Researcher: A phenylalanine on a helix marks this site on YaaA, an S4 domain-containing protein from the Terrabacteria group.

The target is: MQIKIYTGYITLGQLLKFAGLIDTGGQVKEFIAGNSILINGEATEQRGKKIYAGDVVQINKTVFTITR

The starting nanobody is: QVQLVESGGGLVQAGGSLRLSCAASGFTLDNYTVAWFRRAPGKEREFVAAINLIFGRTYYADSVKGRFTISRDHAKNTVSLQMNSLRPEDTAVYYCAAVEGIPKDIYEPDDYAYWGQGTRVTVSA

Co-folded model of the target and the binder:
């Protein structure tokens, strides 16, 4: 699955809000405590983590690629 | 050819309901963000509601929250806006707009690529 963006990047917090998984960026740590997030195969806990075109994101079992 | 067509507008008494539809042809909405905007006479386009069809999250302007519901019909490649408890200030031309993926600003009309021609809603006192 591919998801197009129109900026140089999006942050993990922006992505989780867009997905409806959190309401604010302050909820990222709580979300990660109960869920698995990998960016290019590496775990992260930072709401400000930048996600660029070509990056592969996995949230639990869902895998998608960011495109421009 | 890519096209959005709105339908369902009309004249209704205050307190009444209408259901608008936005049908897409020439493309599927599956990876799109779809929004309704409205334009009252003499005013700029105003954000009403949006749904990202990637994840299904919905968004509403404060002025319509609790009264309007945006939804999709997967089988018909259509997004609908159910408008309940209509008020005279809801009178406007309602436009459907779409953009692939995640727009820079979901509330900003200029971030949407495709637009319908609009459907007129008139709410009488």

How do they meet?

Modeller: All structures and binding effects here are computed, not measured. Numbering runs sequentially along each chain, without an antibody scheme. The binder's CDR2 loop gathers around target Phe18, while CDR3 follows the target from Ile3 to Thr7. Mutations are always in the binder, and each candidate is compared with the template, the best design so far.

Researcher: What would you expect Asn52 to Arg with Glu100 to Pro to do to binding?

Modeller: Probably weaken it greatly; no reliable pose is predicted. Asn52 hydrogen-bonds to the backbone of target Phe18, and Glu100's backbone bonds to target Tyr6. Arginine may crowd the site, or proline may distort CDR3.

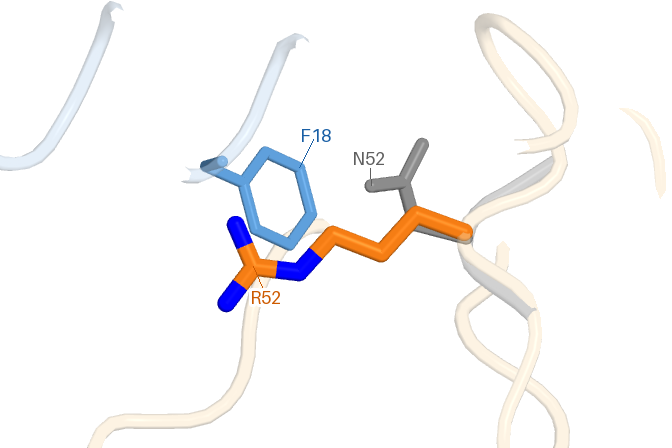
Asn52 to Arg near target Phe18, overlaid on the template's pose, with the old side chain gray, the new orange and the target blue. Dashes in these pictures mark polar contacts in a single prediction; the text follows the consensus of the predictions, so the two can differ.

Researcher: Briefly: Asn31 to Ser with Arg57 to Glu?

Modeller: Predicted binding is badly impaired, with no settled pose. Asn31, in CDR1, only grazes target Gln2, whereas Arg57 bonds to the backbone of target Lys17. Glutamate cannot donate that hydrogen bond, though neither mutation is isolated.

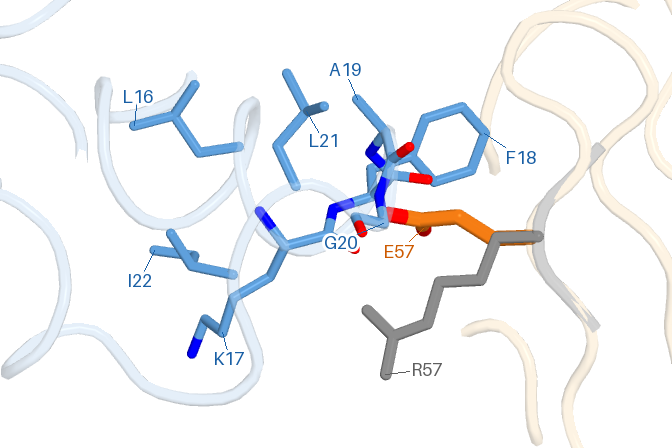
Arg57 to Glu, overlaid near target Lys17 and Gly20.

Researcher: Does Asn52 to Arg with Ile102 to Gly weaken or strengthen the grip?

Modeller: It weakens the modelled grip sharply, leaving the pose uncertain. Glycine removes the side chain lying against target Ile3, Ile5 and Phe18, but Arg52 may share the blame.

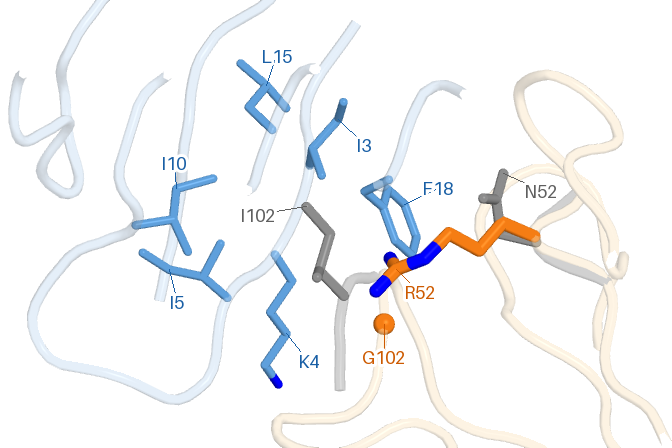
Ile102 to Gly and Asn52 to Arg, overlaid near target Ile3, Ile5 and Phe18.

Researcher: Is Val99 to Ile likely to reinforce the interaction?

Modeller: Yes, it is predicted to, and this becomes the template. Both side chains rest against target Tyr6; isoleucine's extra carbon may cover the ring better.

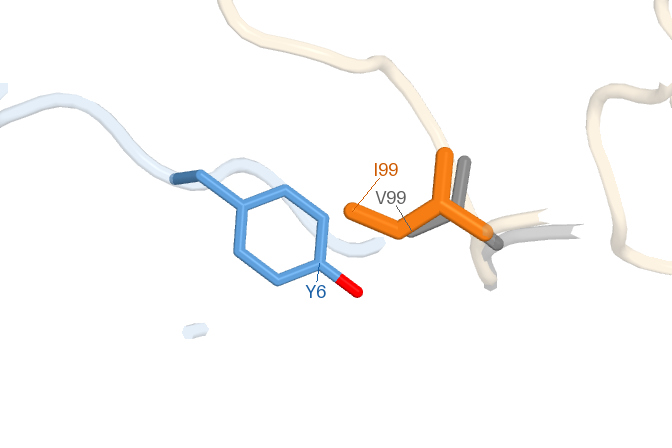
Val99 to Ile beside target Tyr6.

Researcher: True or false: Asn52 to Phe, Arg57 to Gly and Glu100 to Gln together would favor binding.

Modeller: False; they strongly disfavor predicted binding. The original residues touch target Phe18, Lys17 and Lys4 respectively, but without a dependable new pose, contacts cannot explain the loss.

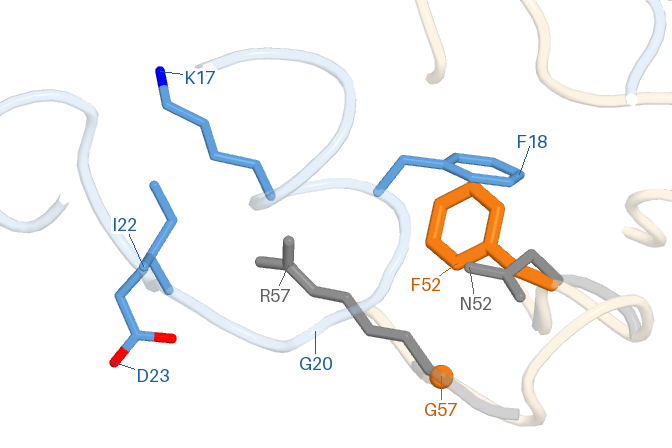
Arg57 to Gly and Asn52 to Phe, overlaid near target Lys17, Phe18 and Gly20.

Researcher: What would you expect from Asn52 to Phe with Ile54 to Pro?

Modeller: Stronger predicted binding, so both carry forward. Phe52 trades asparagine's hydrogen bond for packing against target Ile3, Phe18 and Ala19. Ile54 lay against target Ile3 and Phe18, while Pro54 only brushes Met1 and Ile3. Binder Phe55 shifts from target Ile3 and Phe18 to Leu21, and binder Tyr59 bonds to Phe18's backbone. Proline may make room for the new ring.

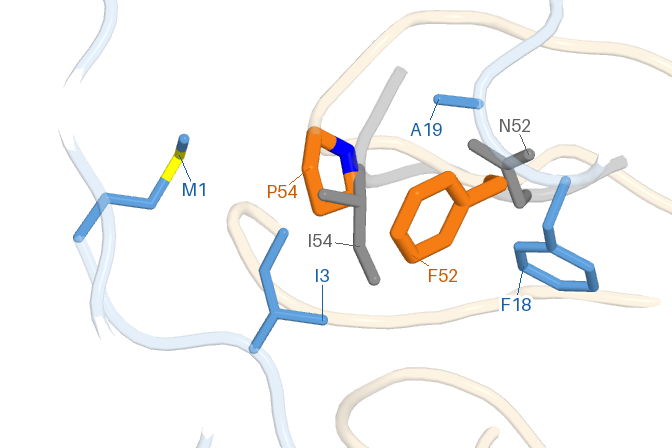
Asn52 to Phe and Ile54 to Pro beside target Met1, Ile3, Phe18 and Ala19.

Researcher: Briefly: Phe52 to His and binding?

Modeller: It severely impairs computed binding. Histidine keeps target Phe18 but loses Ile3 and Ala19, suggesting that a smaller, polar ring suits this hydrophobic patch poorly.

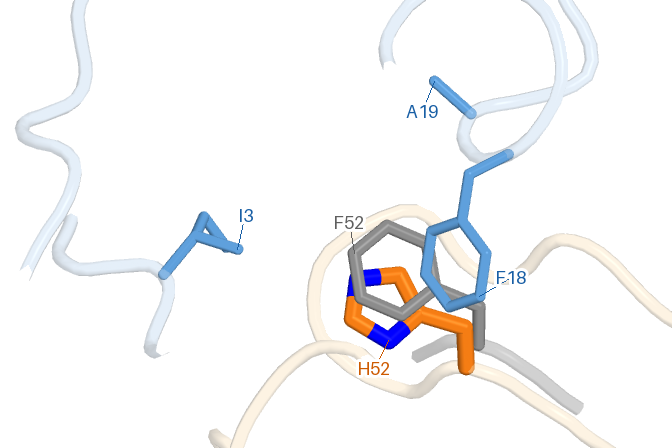
Phe52 to His beside target Ile3, Phe18 and Ala19.

Researcher: Does Phe55 to Val weaken or strengthen the grip?

Modeller: It weakens the predicted grip greatly. Phenylalanine spans target Ala19, Leu21 and Phe64; valine keeps only Ala19, apparently lacking the reach.

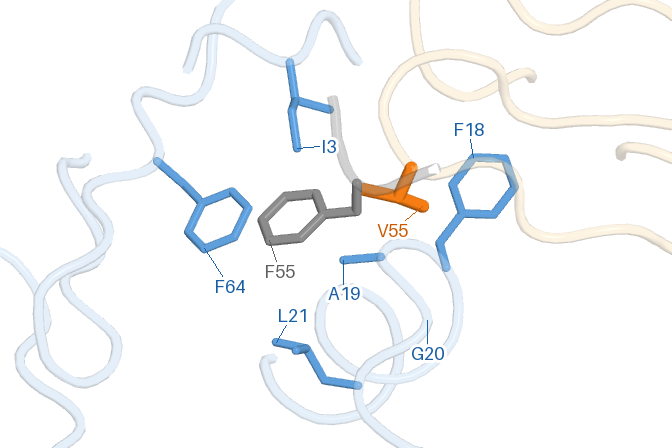
Phe55 to Val beside target Ala19, Leu21 and Phe64.

Researcher: Is Lys104 to Thr likely to reinforce the interaction?

Modeller: No, it is predicted to stay about the same, and the template keeps lysine. Packing against target Tyr6 and Thr7 fades to a light touch, so it seems to contribute little.

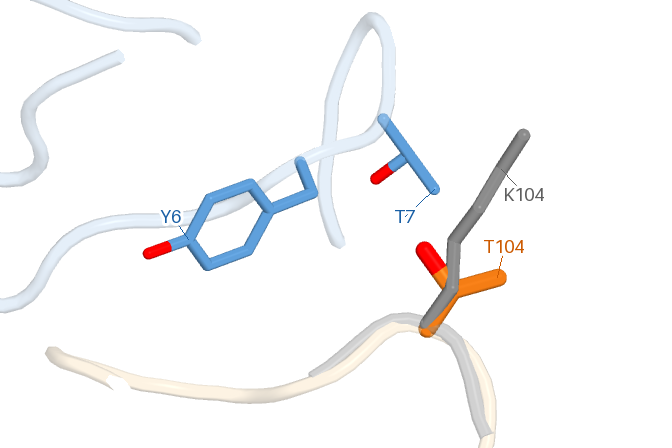
Lys104 to Thr beside target Tyr6 and Thr7.

Researcher: True or false: Ile102 to Leu would favor binding.

Modeller: False; modelled binding is far worse. Leucine retains target Ile3, Phe18 and the backbone bond to Lys4, but loses Ile10. CDR2 also loses contacts with target Ala19 and Leu21. These side chains are isomers, so branching probably matters.

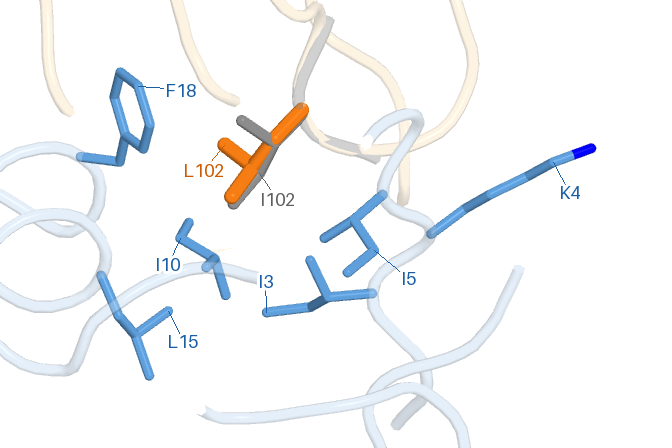
Ile102 to Leu among target Ile3, Ile10 and Phe18.

Researcher: What would you expect from Arg57 to Tyr, Glu100 to Gln and Lys104 to Arg?

Modeller: Binding is expected to strengthen, and all three join the template. Tyr57 keeps target Ala19 and Gly20 but releases Phe18. Gln100 keeps the backbone bond to target Tyr6 but stops packing against Lys4. Arg104 gives up target Thr7 and hydrogen-bonds to Tyr6's backbone. That bond may help, but the credit cannot be divided.

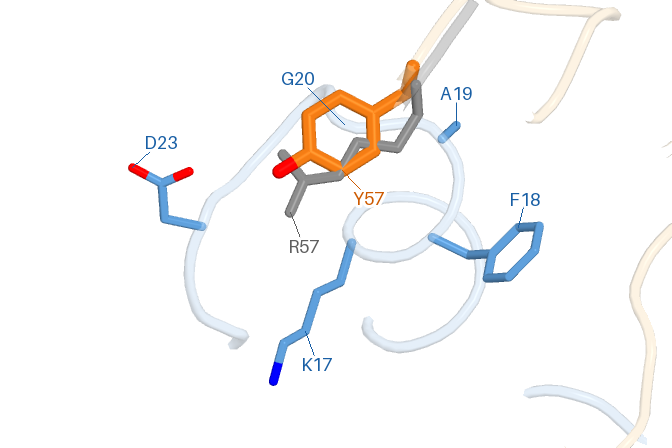
Arg57 to Tyr beside target Phe18, Ala19 and Gly20.

Researcher: Briefly: Ile99 to Trp and binding?

Modeller: Predicted binding is greatly impaired, with no convincing pose. Isoleucine improves on valine beside target Tyr6, but tryptophan presumably exceeds the available space.

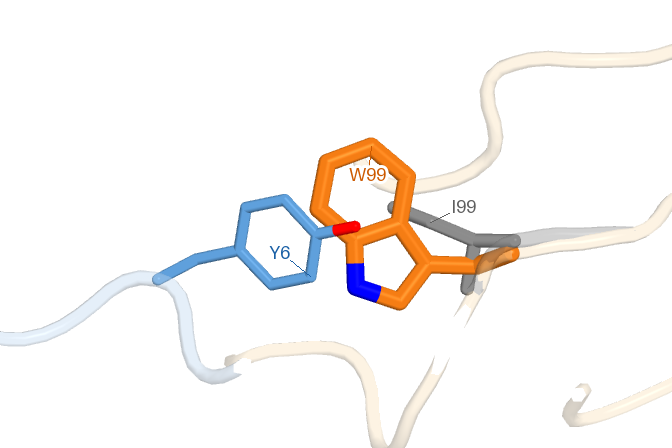
Ile99 to Trp, overlaid near target Tyr6.

Researcher: Does Leu53 to Met with Tyr57 to Gly weaken or strengthen the grip?

Modeller: It strengthens the computed grip, and both are kept. Neither residue at 53 makes lasting target contact. Gly57 replaces tyrosine's packing with a backbone-to-backbone hydrogen bond to target Ala19. Binder Thr33 now meets target Phe18, and binder Tyr59 bonds to the backbone of target Lys17. Glycine may let the loop settle closer, though Met53 could contribute.

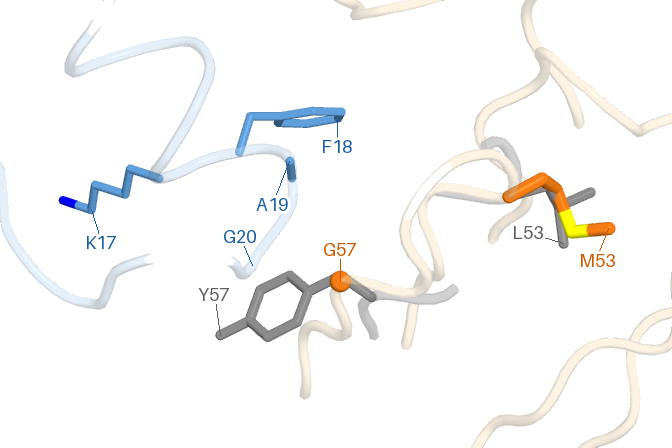
Tyr57 to Gly and Leu53 to Met, with target Lys17 through Gly20.

Researcher: Are Gln100 to Asp, Ile102 to Lys and Pro103 to Met likely to reinforce the interaction?

Modeller: No, they are predicted to undermine it severely, leaving no clear pose. In the template, Gln100 bonds to the target backbone at Gln2 and Lys4, and Ile102 and Pro103 both touch target Phe18. Aspartate lacks glutamine's donor group, lysine brings charge to a nonpolar patch, and methionine loosens the loop; any could be responsible.

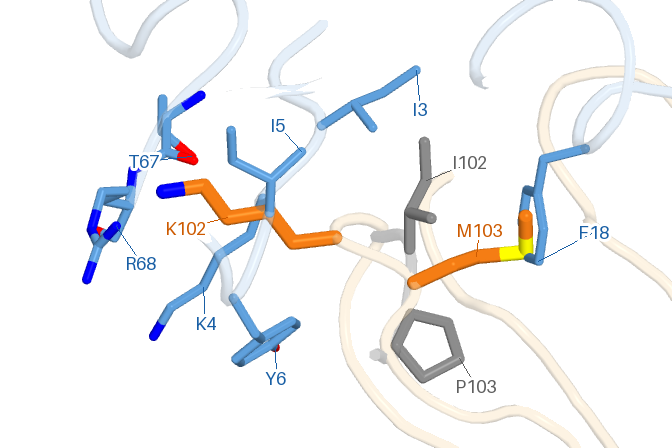
Ile102 to Lys and Pro103 to Met, overlaid near target Ile3, Ile5 and Phe18.

Researcher: True or false: Phe52 to Tyr with Gly101 to Tyr would favor binding.

Modeller: False; predicted binding falls steeply and the pose is unresolved. Phe52 packs against target Ile3, Phe18 and Ala19, while Gly101 skims Ile3, Lys4 and Phe18. There may be no room for the added hydroxyl or the new ring.

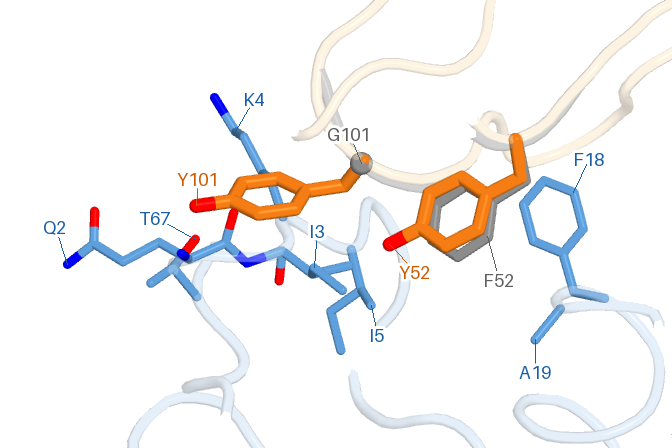
Phe52 to Tyr and Gly101 to Tyr, overlaid near target Ile3, Lys4 and Phe18.

Researcher: What would you expect from Asn31 to His with Pro103 to Ala?

Modeller: Much weaker predicted binding, without a trustworthy pose. In this template, Asn31 touches target Met1 and bonds to Gln2's backbone, while Pro103 rests on target Phe18. Histidine may disrupt the bond, or alanine may sacrifice packing and rigidity.

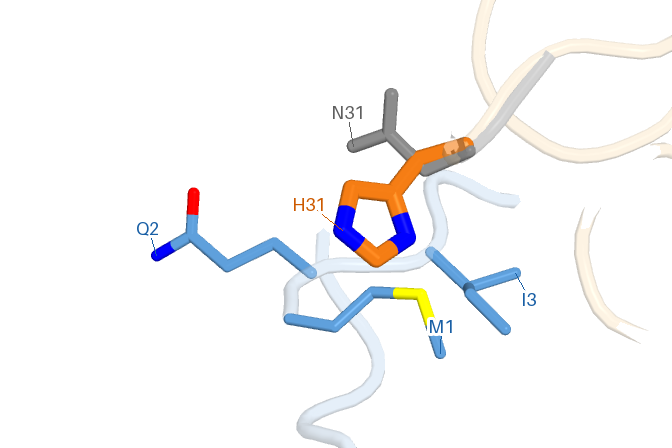
Asn31 to His, overlaid near target Met1, Gln2 and Ile3.

Researcher: Which design comes out best?

Modeller: The template carrying Phe52, Met53, Pro54, Gly57, Ile99, Gln100 and Arg104, which is predicted to bind far better than the start.

Its sequence is: QVQLVESGGGLVQAGGSLRLSCAASGFTLDNYTVAWFRRAPGKEREFVAAIFMPFGGTYYADSVKGRFTISRDHAKNTVSLQMNSLRPEDTAVYYCAAIQGIPRDIYEPDDYAYWGQGTRVTVSA

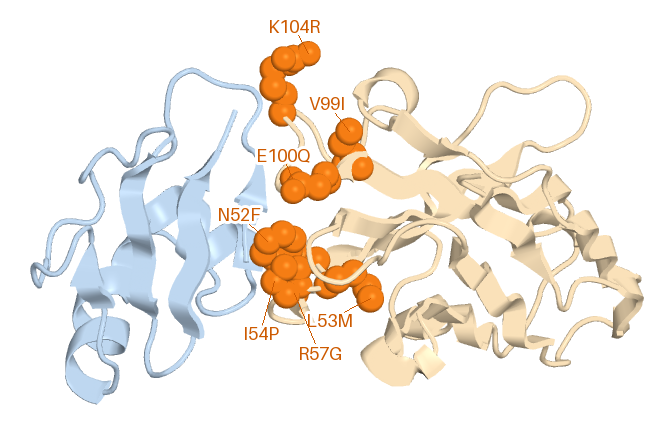
The final complex, with the target pale blue, the binder pale orange and side chains that differ from the start as orange spheres.

Researcher: What does this target want from a binder?

Modeller: The predictions favor a fitted hydrophobic surface around target Phe18 and Ile3. Single mutations give the clearest support for binder Phe52 and Ile102 there, Phe55 reaching target Leu21 and Phe64, and Ile99 against target Tyr6. Around that core, the favored design hydrogen-bonds to the target backbone through Asn31, Gly57, Tyr59, Gln100 and Arg104, although their separate contributions are unknown.

The predictions disfavor histidine at binder position 52, a short side chain at 55, great bulk at 99 and even altered branching at 102. They also warn against judging mutations out of context: Phe52, Gly57 and Gln100 fare badly together on an early template, yet all belong to the best design, perhaps because Pro54 reshapes CDR2.